Interviewer: The target is the DofB protein from Myxococcaceae, with this sequence: MKGVFLLHIQTRGAVENAGRALRGIETVRLTGGIVNGPTTYKAELIDRVIFSRWQNPPTKEDVAAILAQMEEAATSLNTRLIYIGSVSPKSKVPDANERTILNNFLVDARKKCVEQAWLIYEGTDLQHNLQRVIISGVLILTRTFDNFLSVAKSGESIVKDVSTVLKKDAAPIFQLAKERGLVA

The starting minibinder is: MEKFKEDLEELLEKLKEGKNKEKYLKEIIKLLAELFEVKEEKVEEFFEKQGKSNGFSISEIAYDFGELILEKIDEDFEEFKKEFLELIK

The two are predicted to dock like this:
């Protein structure tokens, strides 16, 4: 019964009302990849937290579409958002160009509408673990994002930190995200 | 294994400092080749391949891989070692 709706969403007035309040949590589903064939990601706004889970590294078009919808959501909510991006174990590990696309997206998101971001590398194999450590090392050595971006292994591991930024218990938000396949 | 952790941590710190990078990279490659019981060439080829695919230098990959090893020593290193050996075959 708690269905996942994969529809095109543009503005608050055009935003699909497919989401359902869960104990006062308002949701809005974001869509991408529809015009270009199978969806490469699933994304949804729950409260002021944007979840996106990637089954392939994002394209420039994917991130542009999400960013535009995030800006609209932040404006409508009159607040900055929290971004949580998950890399599915089924996703290939992004190459340098694909990481540049994500990096540019995060830079733009920070400027425009996001106050804090997490990347979750769900995969447990060597390649996914090495990628997670590579990104962590870049953040530490270069301070590219200062304290804006953190890297983690699971949604469960960051619930407490996200709760601190959100200033309320994020556990129900993560539970709903998990039910909707937005995080493992 | 505690001595190995200390040796690797020291080499990674020296590599991070940026002086004599080639020297410390060679020492790290030797230490890891001994750990995995493979030729130094295999370790270096792995770093080169990862560097090309990730857009980083061999030294940068060596640093990050060393950090991953330190993490895996505290978890399940034998499983990690088997995975690495299969990857570089």
């Amino acid at each position: 019964m708690k269905g996942v709706f994969l529809l095109h969403i543009q503005t608050r007035g055009a935003v699909e009302n497919a989401g359902r309040a869960l104990r006062g949590i308002e949701t809005v589903r974001l869509t991408g990849g529809i015009v270009n064939g199978p969806t490469t990601y699933k994304a949804e706004l729950i409260d002021r937290v944007i979840f996106s889970r990637w089954q392939n590294p994002p394209t420039k078009e994917d991130v542009a579409a999400i960013l535009a919808q995030m800006e609209e959501a932040a404006t409508s909510l009159n607040t900055r958002l929290i971004y949580i991006g998950s890399v599915s174990p089924k996703s290939k590990v992004p190459d340098a160009n694909e990481r540049t696309i994500l990096n540019n997206f995060l830079v733009d998101a920070r400027k425009k509408c996001v106050e804090q971001a997490w990347l979750i590398y769900e995969g447990t194999d060597l390649q996914h673990n090495l990628q997670r450590v590579i990104i962590s090392g870049v953040l530490i050595l270069t301070r590219t994002f200062d304290n804006f971006l953190s890297v983690a292994k699971s949604g469960e591991s960051i619930v407490k930190d996200v709760s601190t930024v959100l200033k309320k218990d994020a556990a129900p938000i993560f539970q709903l995200a998990k039910e909707r396949g937005l995080v493992a | 294994m505690e001595k190995f952790k200390e040796d690797l941590e020291e080499l990674l710190e020296k590599l991070k400092e940026g002086k004599n990078k080639e020297k410390y990279l060679k020492e790290i490659i030797k230490l890891l080749a001994e750990l995995f019981e493979v030729k130094e060439e295999k370790v270096e080829e792995f770093f080169e391949k990862q560097g090309k695919s990730n857009g980083f230098s061999i030294s940068e990959i060596a640093y990050d891989f060393g950090e991953l090893i330190l993490e895996k020593i505290d978890e399940d290193f034998e499983e990690f070692k088997k995975e690495f050996l299969e990857l570089i075959k």

All structures and changes in binding here are computed predictions, not measurements. What does the binder replacement L87E do?

Designer: It gives a predicted gain. L87, on binder helix 5, only grazes target L126 and Q127. Glutamate rests against L126 and hydrogen-bonds to Q127, so a polar tip seems to suit this spot. Elsewhere, binder N54 picks up target I134, while binder F84 eases off L126. This variant becomes the parent, the design that further replacements build on.

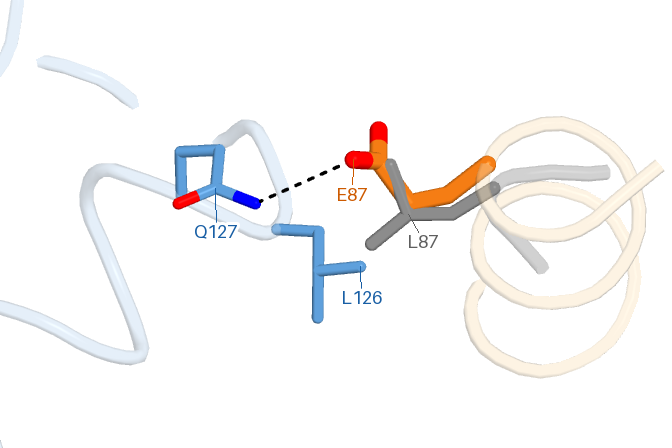
L87E beside target L126 and Q127, with the old side chain gray, the new one orange and target residues blue. Only one of the repeated predictions is pictured each time, with dashes for its possible hydrogen bonds; the text follows the consensus of the predictions, so the two can differ.

Interviewer: What about I61M+E83Q?

Designer: The pair is predicted to bind better and is carried forward. On binder helix 4, I61 hardly reaches target I134, whereas methionine lies against both L130 and I134. Binder Q83 keeps the glutamate's hydrogen bond to the backbone of target L126, adds one to that of T124, and removes a negative charge beside D125. Binder Q50 also gains a hydrogen bond to target Q127. Either replacement could be responsible, or both.

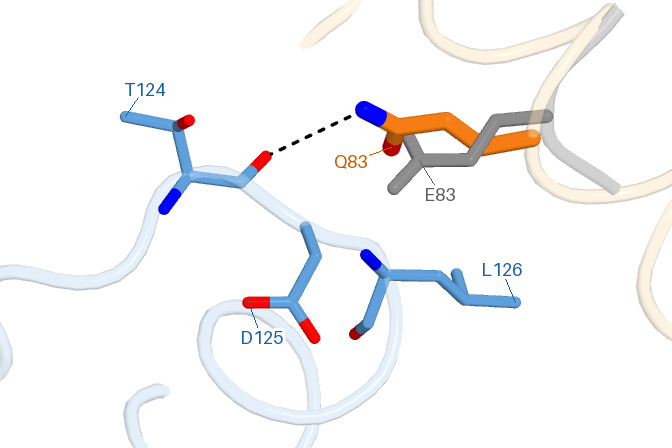
E83Q with target T124, D125 and L126.

Interviewer: How does F56I fare?

Designer: Predicted binding is about the same, so the parent stays. In a binder loop, F56 touches target I134 and V138, while the smaller isoleucine reaches only I134. A few contacts shift elsewhere too. The reach to V138 appears dispensable.

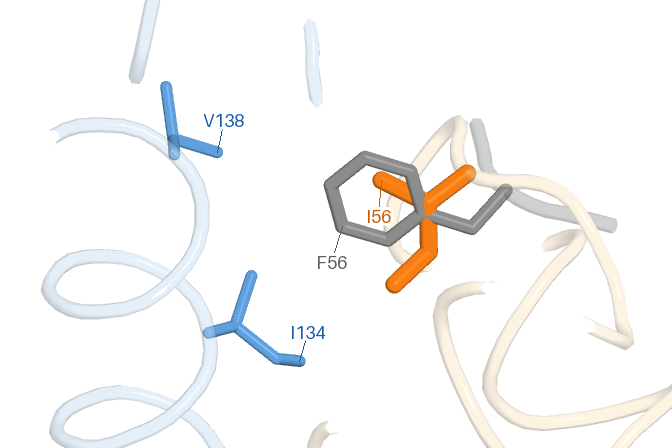
F56I with target I134 and V138.

Interviewer: And K72E+Q83I?

Designer: That brings a large predicted loss and is dropped. Binder K72 sits against target N129, near the positive R132 and K153, so glutamate might look attractive. But isoleucine cannot make the side-chain hydrogen bonds that binder Q83 offers the target backbone. The variant has no reliable placement on the target, and the two effects cannot be separated.

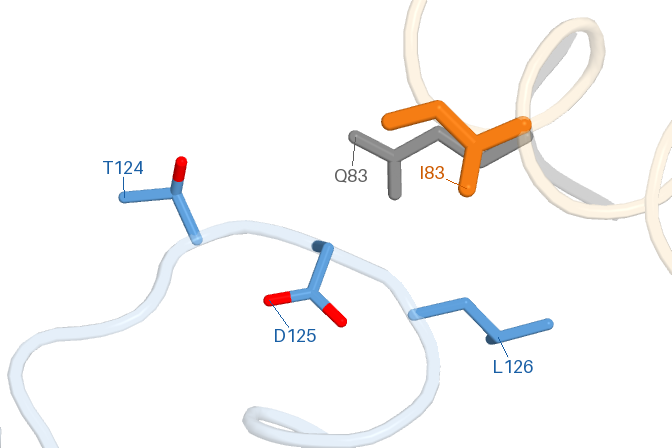
Q83I overlaid on the parent's pose, with target T124, D125 and L126.

Interviewer: What happens with L68A+Q83M?

Designer: Predicted binding is much weaker, and the parent stands. L68, on binder helix 4, nestles among target N129, L130 and V133. Alanine would probably leave a gap there, while methionine at binder position 83 gives up the hydrogen-bonding amide. With no dependable model of the complex, both explanations remain inferences.

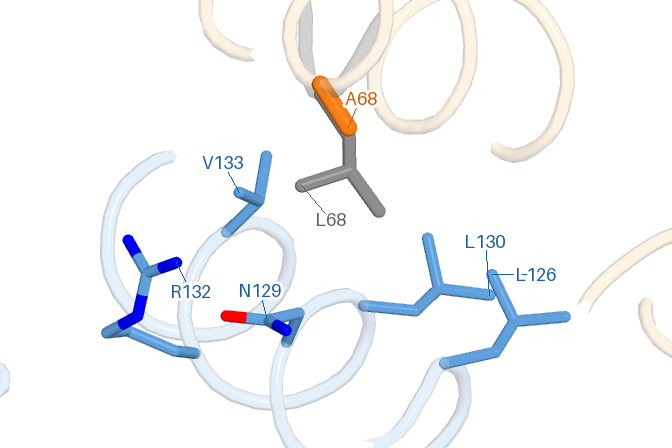
L68A overlaid on the parent's pose, with target residues including N129, L130 and V133.

Interviewer: What does F80W do?

Designer: It comes out far behind in the prediction, so F80 stays. On binder helix 5, phenylalanine touches target L126, and tryptophan extends that to D125 and N129. However, binder Q83 loses its hydrogen bond to target T124, and binder E87 comes off L126. The larger ring may win its contacts at its neighbours' expense.

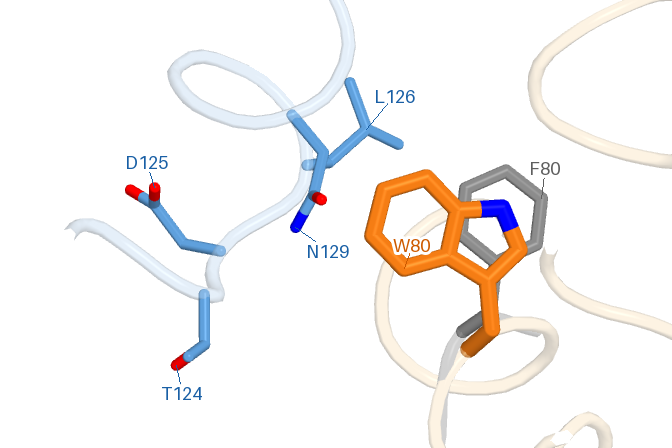
F80W with target T124, D125, L126 and N129.

Interviewer: How about N54Q?

Designer: The prediction is essentially level, and the parent is kept. N54, on binder helix 3, hydrogen-bonds to target R99 and Q131. The longer glutamine keeps R99 but trades Q131 for the backbone of P94. Binder S53 gains a backbone hydrogen bond with target A96, and binder F56 meets R99, yet the rearrangement brings no net advantage.

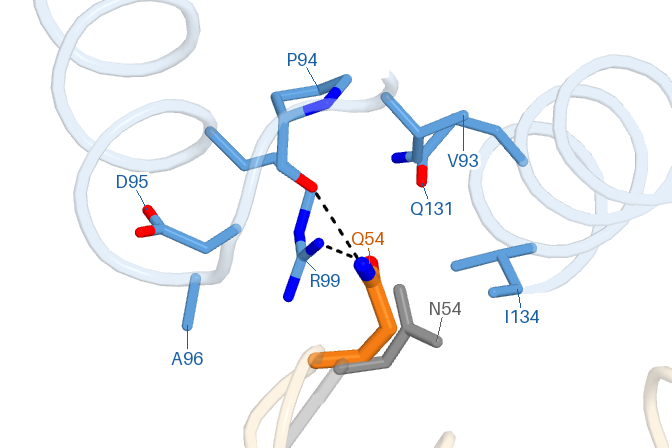
N54Q with target residues including P94, A96, R99 and Q131.

Interviewer: And F84L?

Designer: The modelled interaction gets much weaker, so it is set aside. F84, on binder helix 5, only brushes target L126, and the variant has no trustworthy bound arrangement, so contacts do not explain the result. The ring may support the binder's own fold.

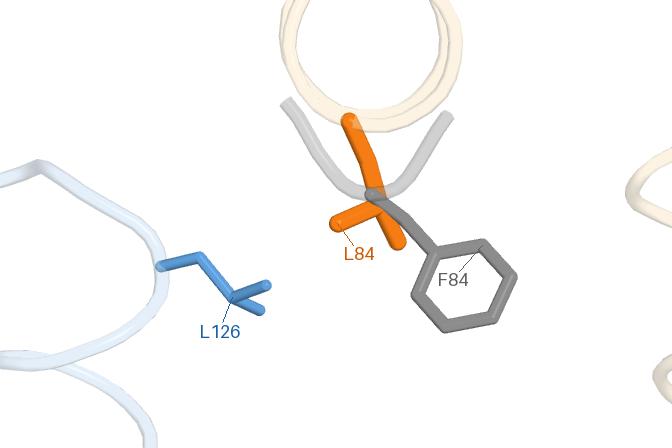
F84L overlaid on the parent's pose, with target L126.

Interviewer: What comes of E71D+F84W?

Designer: A large predicted loss, with no convincing complex, so neither is kept. E71, on binder helix 4, forms salt bridges with target R132 and K153. Aspartate has the same charge but is one carbon shorter and may not reach them. Tryptophan at binder position 84 could also crowd its surroundings.

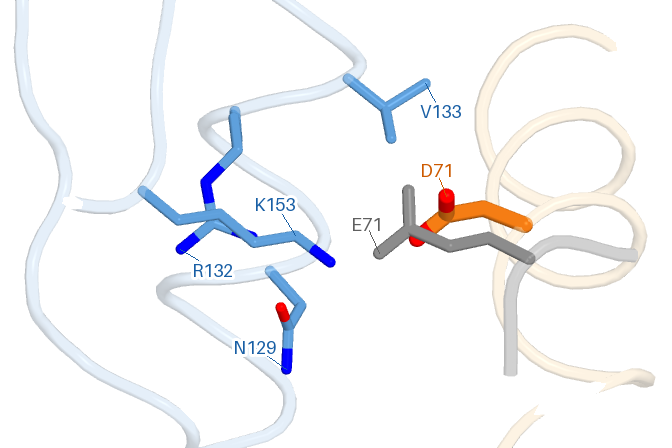
E71D with target N129, R132, V133 and K153.

Interviewer: How does G55L+L68Y compare?

Designer: It is predicted to bind far worse and is discarded. Binder G55 lies in a loop, just within reach of target R99, and may allow a backbone shape that leucine resists. Tyrosine may be too bulky where binder L68 meets target L130 and V133. The variant's placement is uncertain, and neither replacement can be singled out.

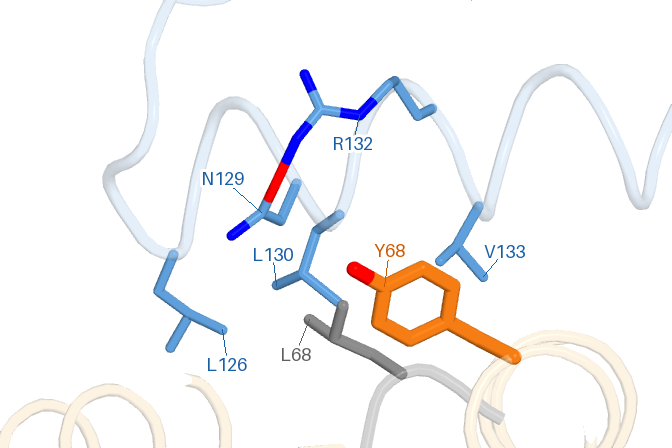
L68Y with target residues including N129, L130 and V133.

Interviewer: What about L68R alone?

Designer: Predicted binding is far weaker, with no reliable docking, so leucine stays. Arginine would bring a positive charge to the nonpolar target L130 and V133, close to the positive R132. A need for a medium-sized hydrophobic side chain would fit this result and the alanine and tyrosine variants, though only arginine isolates the position.

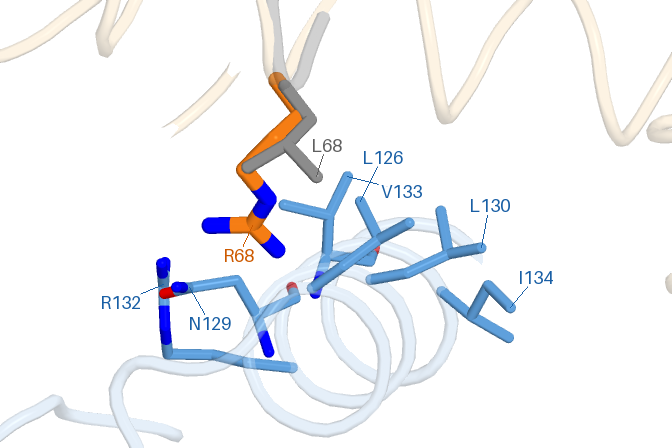
L68R overlaid on the parent's pose, with target residues including L130, R132 and V133.

Interviewer: And F65W?

Designer: It falls far behind the parent in the prediction and is not kept. F65, on binder helix 4, makes only glancing contact with target L126 and L130, which explains little. The variant cannot be placed with confidence. Perhaps tryptophan is too large to fit between the binder's helices.

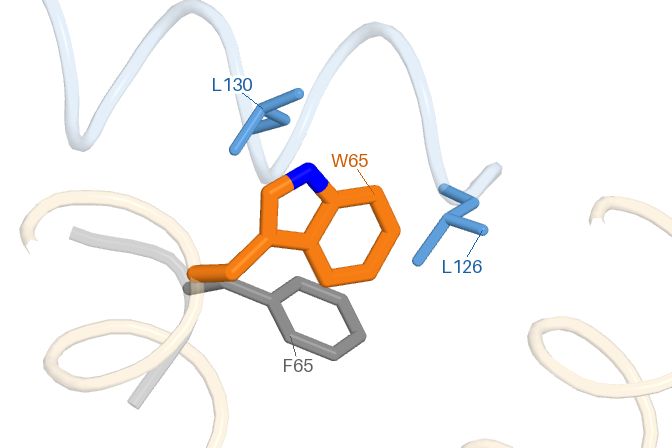
F65W with target L126 and L130.

Interviewer: What does S53Y do?

Designer: The modelled interaction gets stronger, making this the new parent. S53, on binder helix 3, scarcely meets target D95 and A96. Tyrosine lies along the target loop at V93, P94 and D95 and hydrogen-bonds to the backbone of V93, while its own backbone bonds with that of A96. A broad ring with a polar tip seems well matched to this stretch.

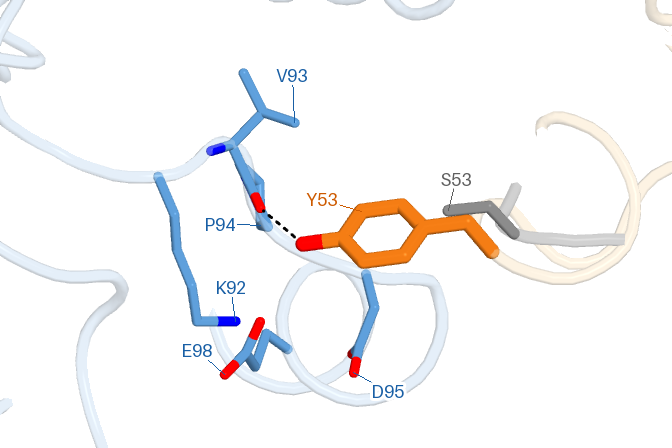
S53Y with target K92, V93, P94, D95 and E98.

Interviewer: And Y53E at that same position?

Designer: The predicted loss is large, so tyrosine stays. Glutamate only skims target D95 and A96, giving up the ring's packing and both hydrogen bonds, and its charge may be repelled by D95. Binder E87 also loses its hydrogen bond to target Q127.

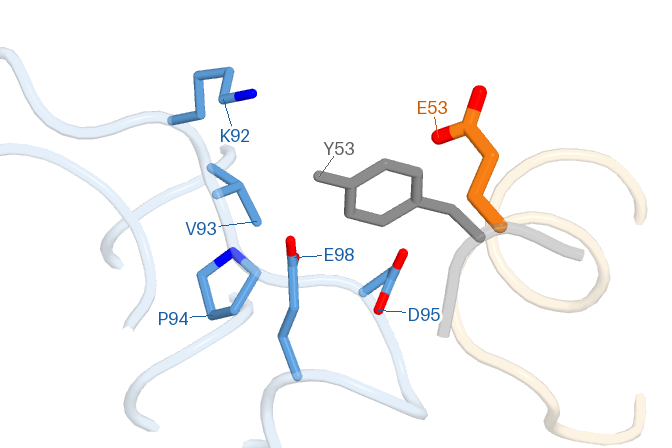
Y53E with target K92, V93, P94, D95 and E98.

Interviewer: How does E45K+E67M turn out?

Designer: There is no real change in predicted binding, and the parent remains. Position 45, on binder helix 3, has no consistent target contact with either charge. Position 67, on helix 4, only grazes target V133 before and after. Both seem too peripheral to matter much.

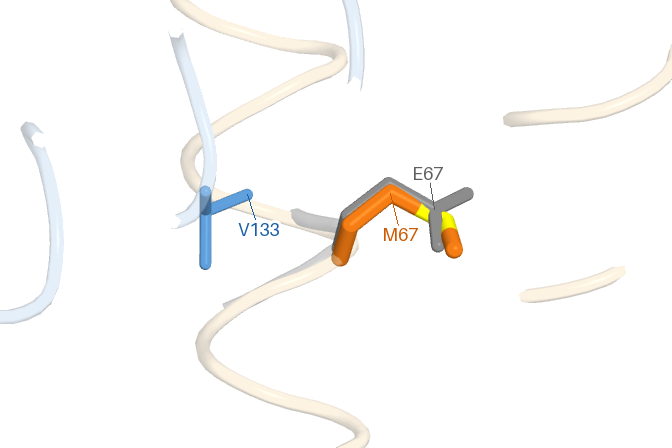
E67M with target V133.

Interviewer: What about Y53F+N54P?

Designer: This variant is predicted to bind much worse and is rejected. Phenylalanine touches target D95 and R99, but the hydrogen bonds to V93 and A96 disappear. Proline rests on target A96 and loses the asparagine's bonds to R99 and Q131, and it may also distort binder helix 3. The lost bonds are a plausible cause, though each replacement's share is unknown.

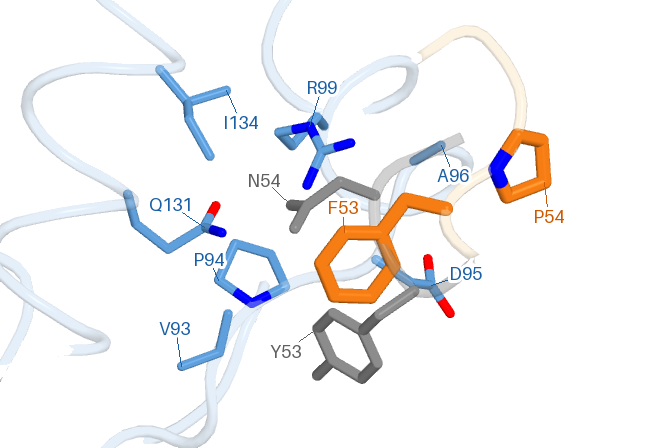
Y53F+N54P with target residues including V93, D95, A96, R99 and Q131.

Interviewer: And Q83Y?

Designer: The modelled interaction is far weaker, so glutamine stays. Binder Q83 sits against target D125 and hydrogen-bonds to the backbone of T124 and L126. No dependable complex emerges with tyrosine, which probably cannot reproduce that compact arrangement. The isoleucine and methionine variants fit this reading, though each carries a second replacement.

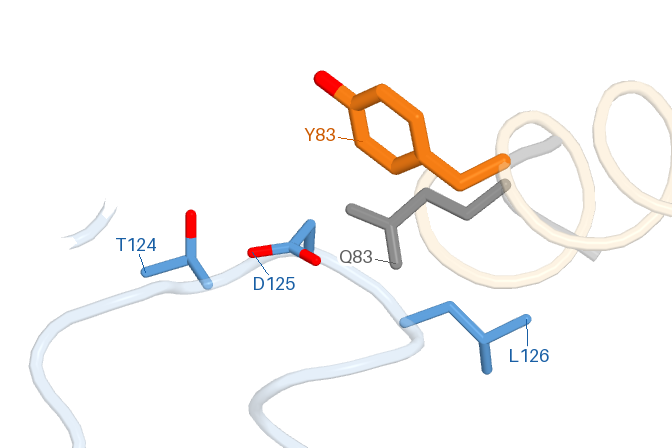
Q83Y overlaid on the parent's pose, with target T124, D125 and L126.

Interviewer: Which design is best overall?

Designer: The one carrying S53Y+I61M+E83Q+L87E. It is predicted to bind far better than the starting design, and its interface is modelled with confidence. Its sequence is: MEKFKEDLEELLEKLKEGKNKEKYLKEIIKLLAELFEVKEEKVEEFFEKQGKYNGFSISEMAYDFGELILEKIDEDFEEFKKQFLEEIK

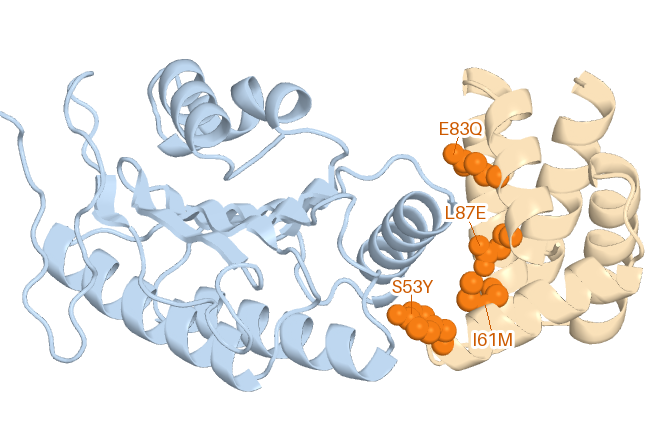
The whole final complex, with the target pale blue, the binder pale orange and side chains that differ from the start as orange spheres.

Interviewer: What does this target want from a binder?

Designer: The predictions favor hydrophobic cover along the target helix bearing L126, L130, V133 and I134. Binder F46 and F80 meet L126, while M61, L68 and F56 cover the rest. Leucine is the preferred fit at 68, and position 56 accepts isoleucine as well as phenylalanine.

Around that patch, they favor well-placed polar groups. Binder Y53 lies along the target loop from V93 to D95, and an amide at binder position 54, asparagine or glutamine, bonds to target R99. Binder Q83 engages the target backbone at T124 and L126, and binder Q50 and E87 bond to target Q127. Binder E71 pairs with target R132 and K153, and binder E75 with K153, although no variant isolates those salt bridges.

The predictions argue against arginine at binder position 68, glutamate at 53, giving up the amide at 83, and swapping Y53 and N54 together for residues that lose their hydrogen bonds. They also favor keeping phenylalanine at 65, 80 and 84, even where it hardly meets the target: tryptophan at 65 or 80 and leucine at 84 each bring a large predicted loss.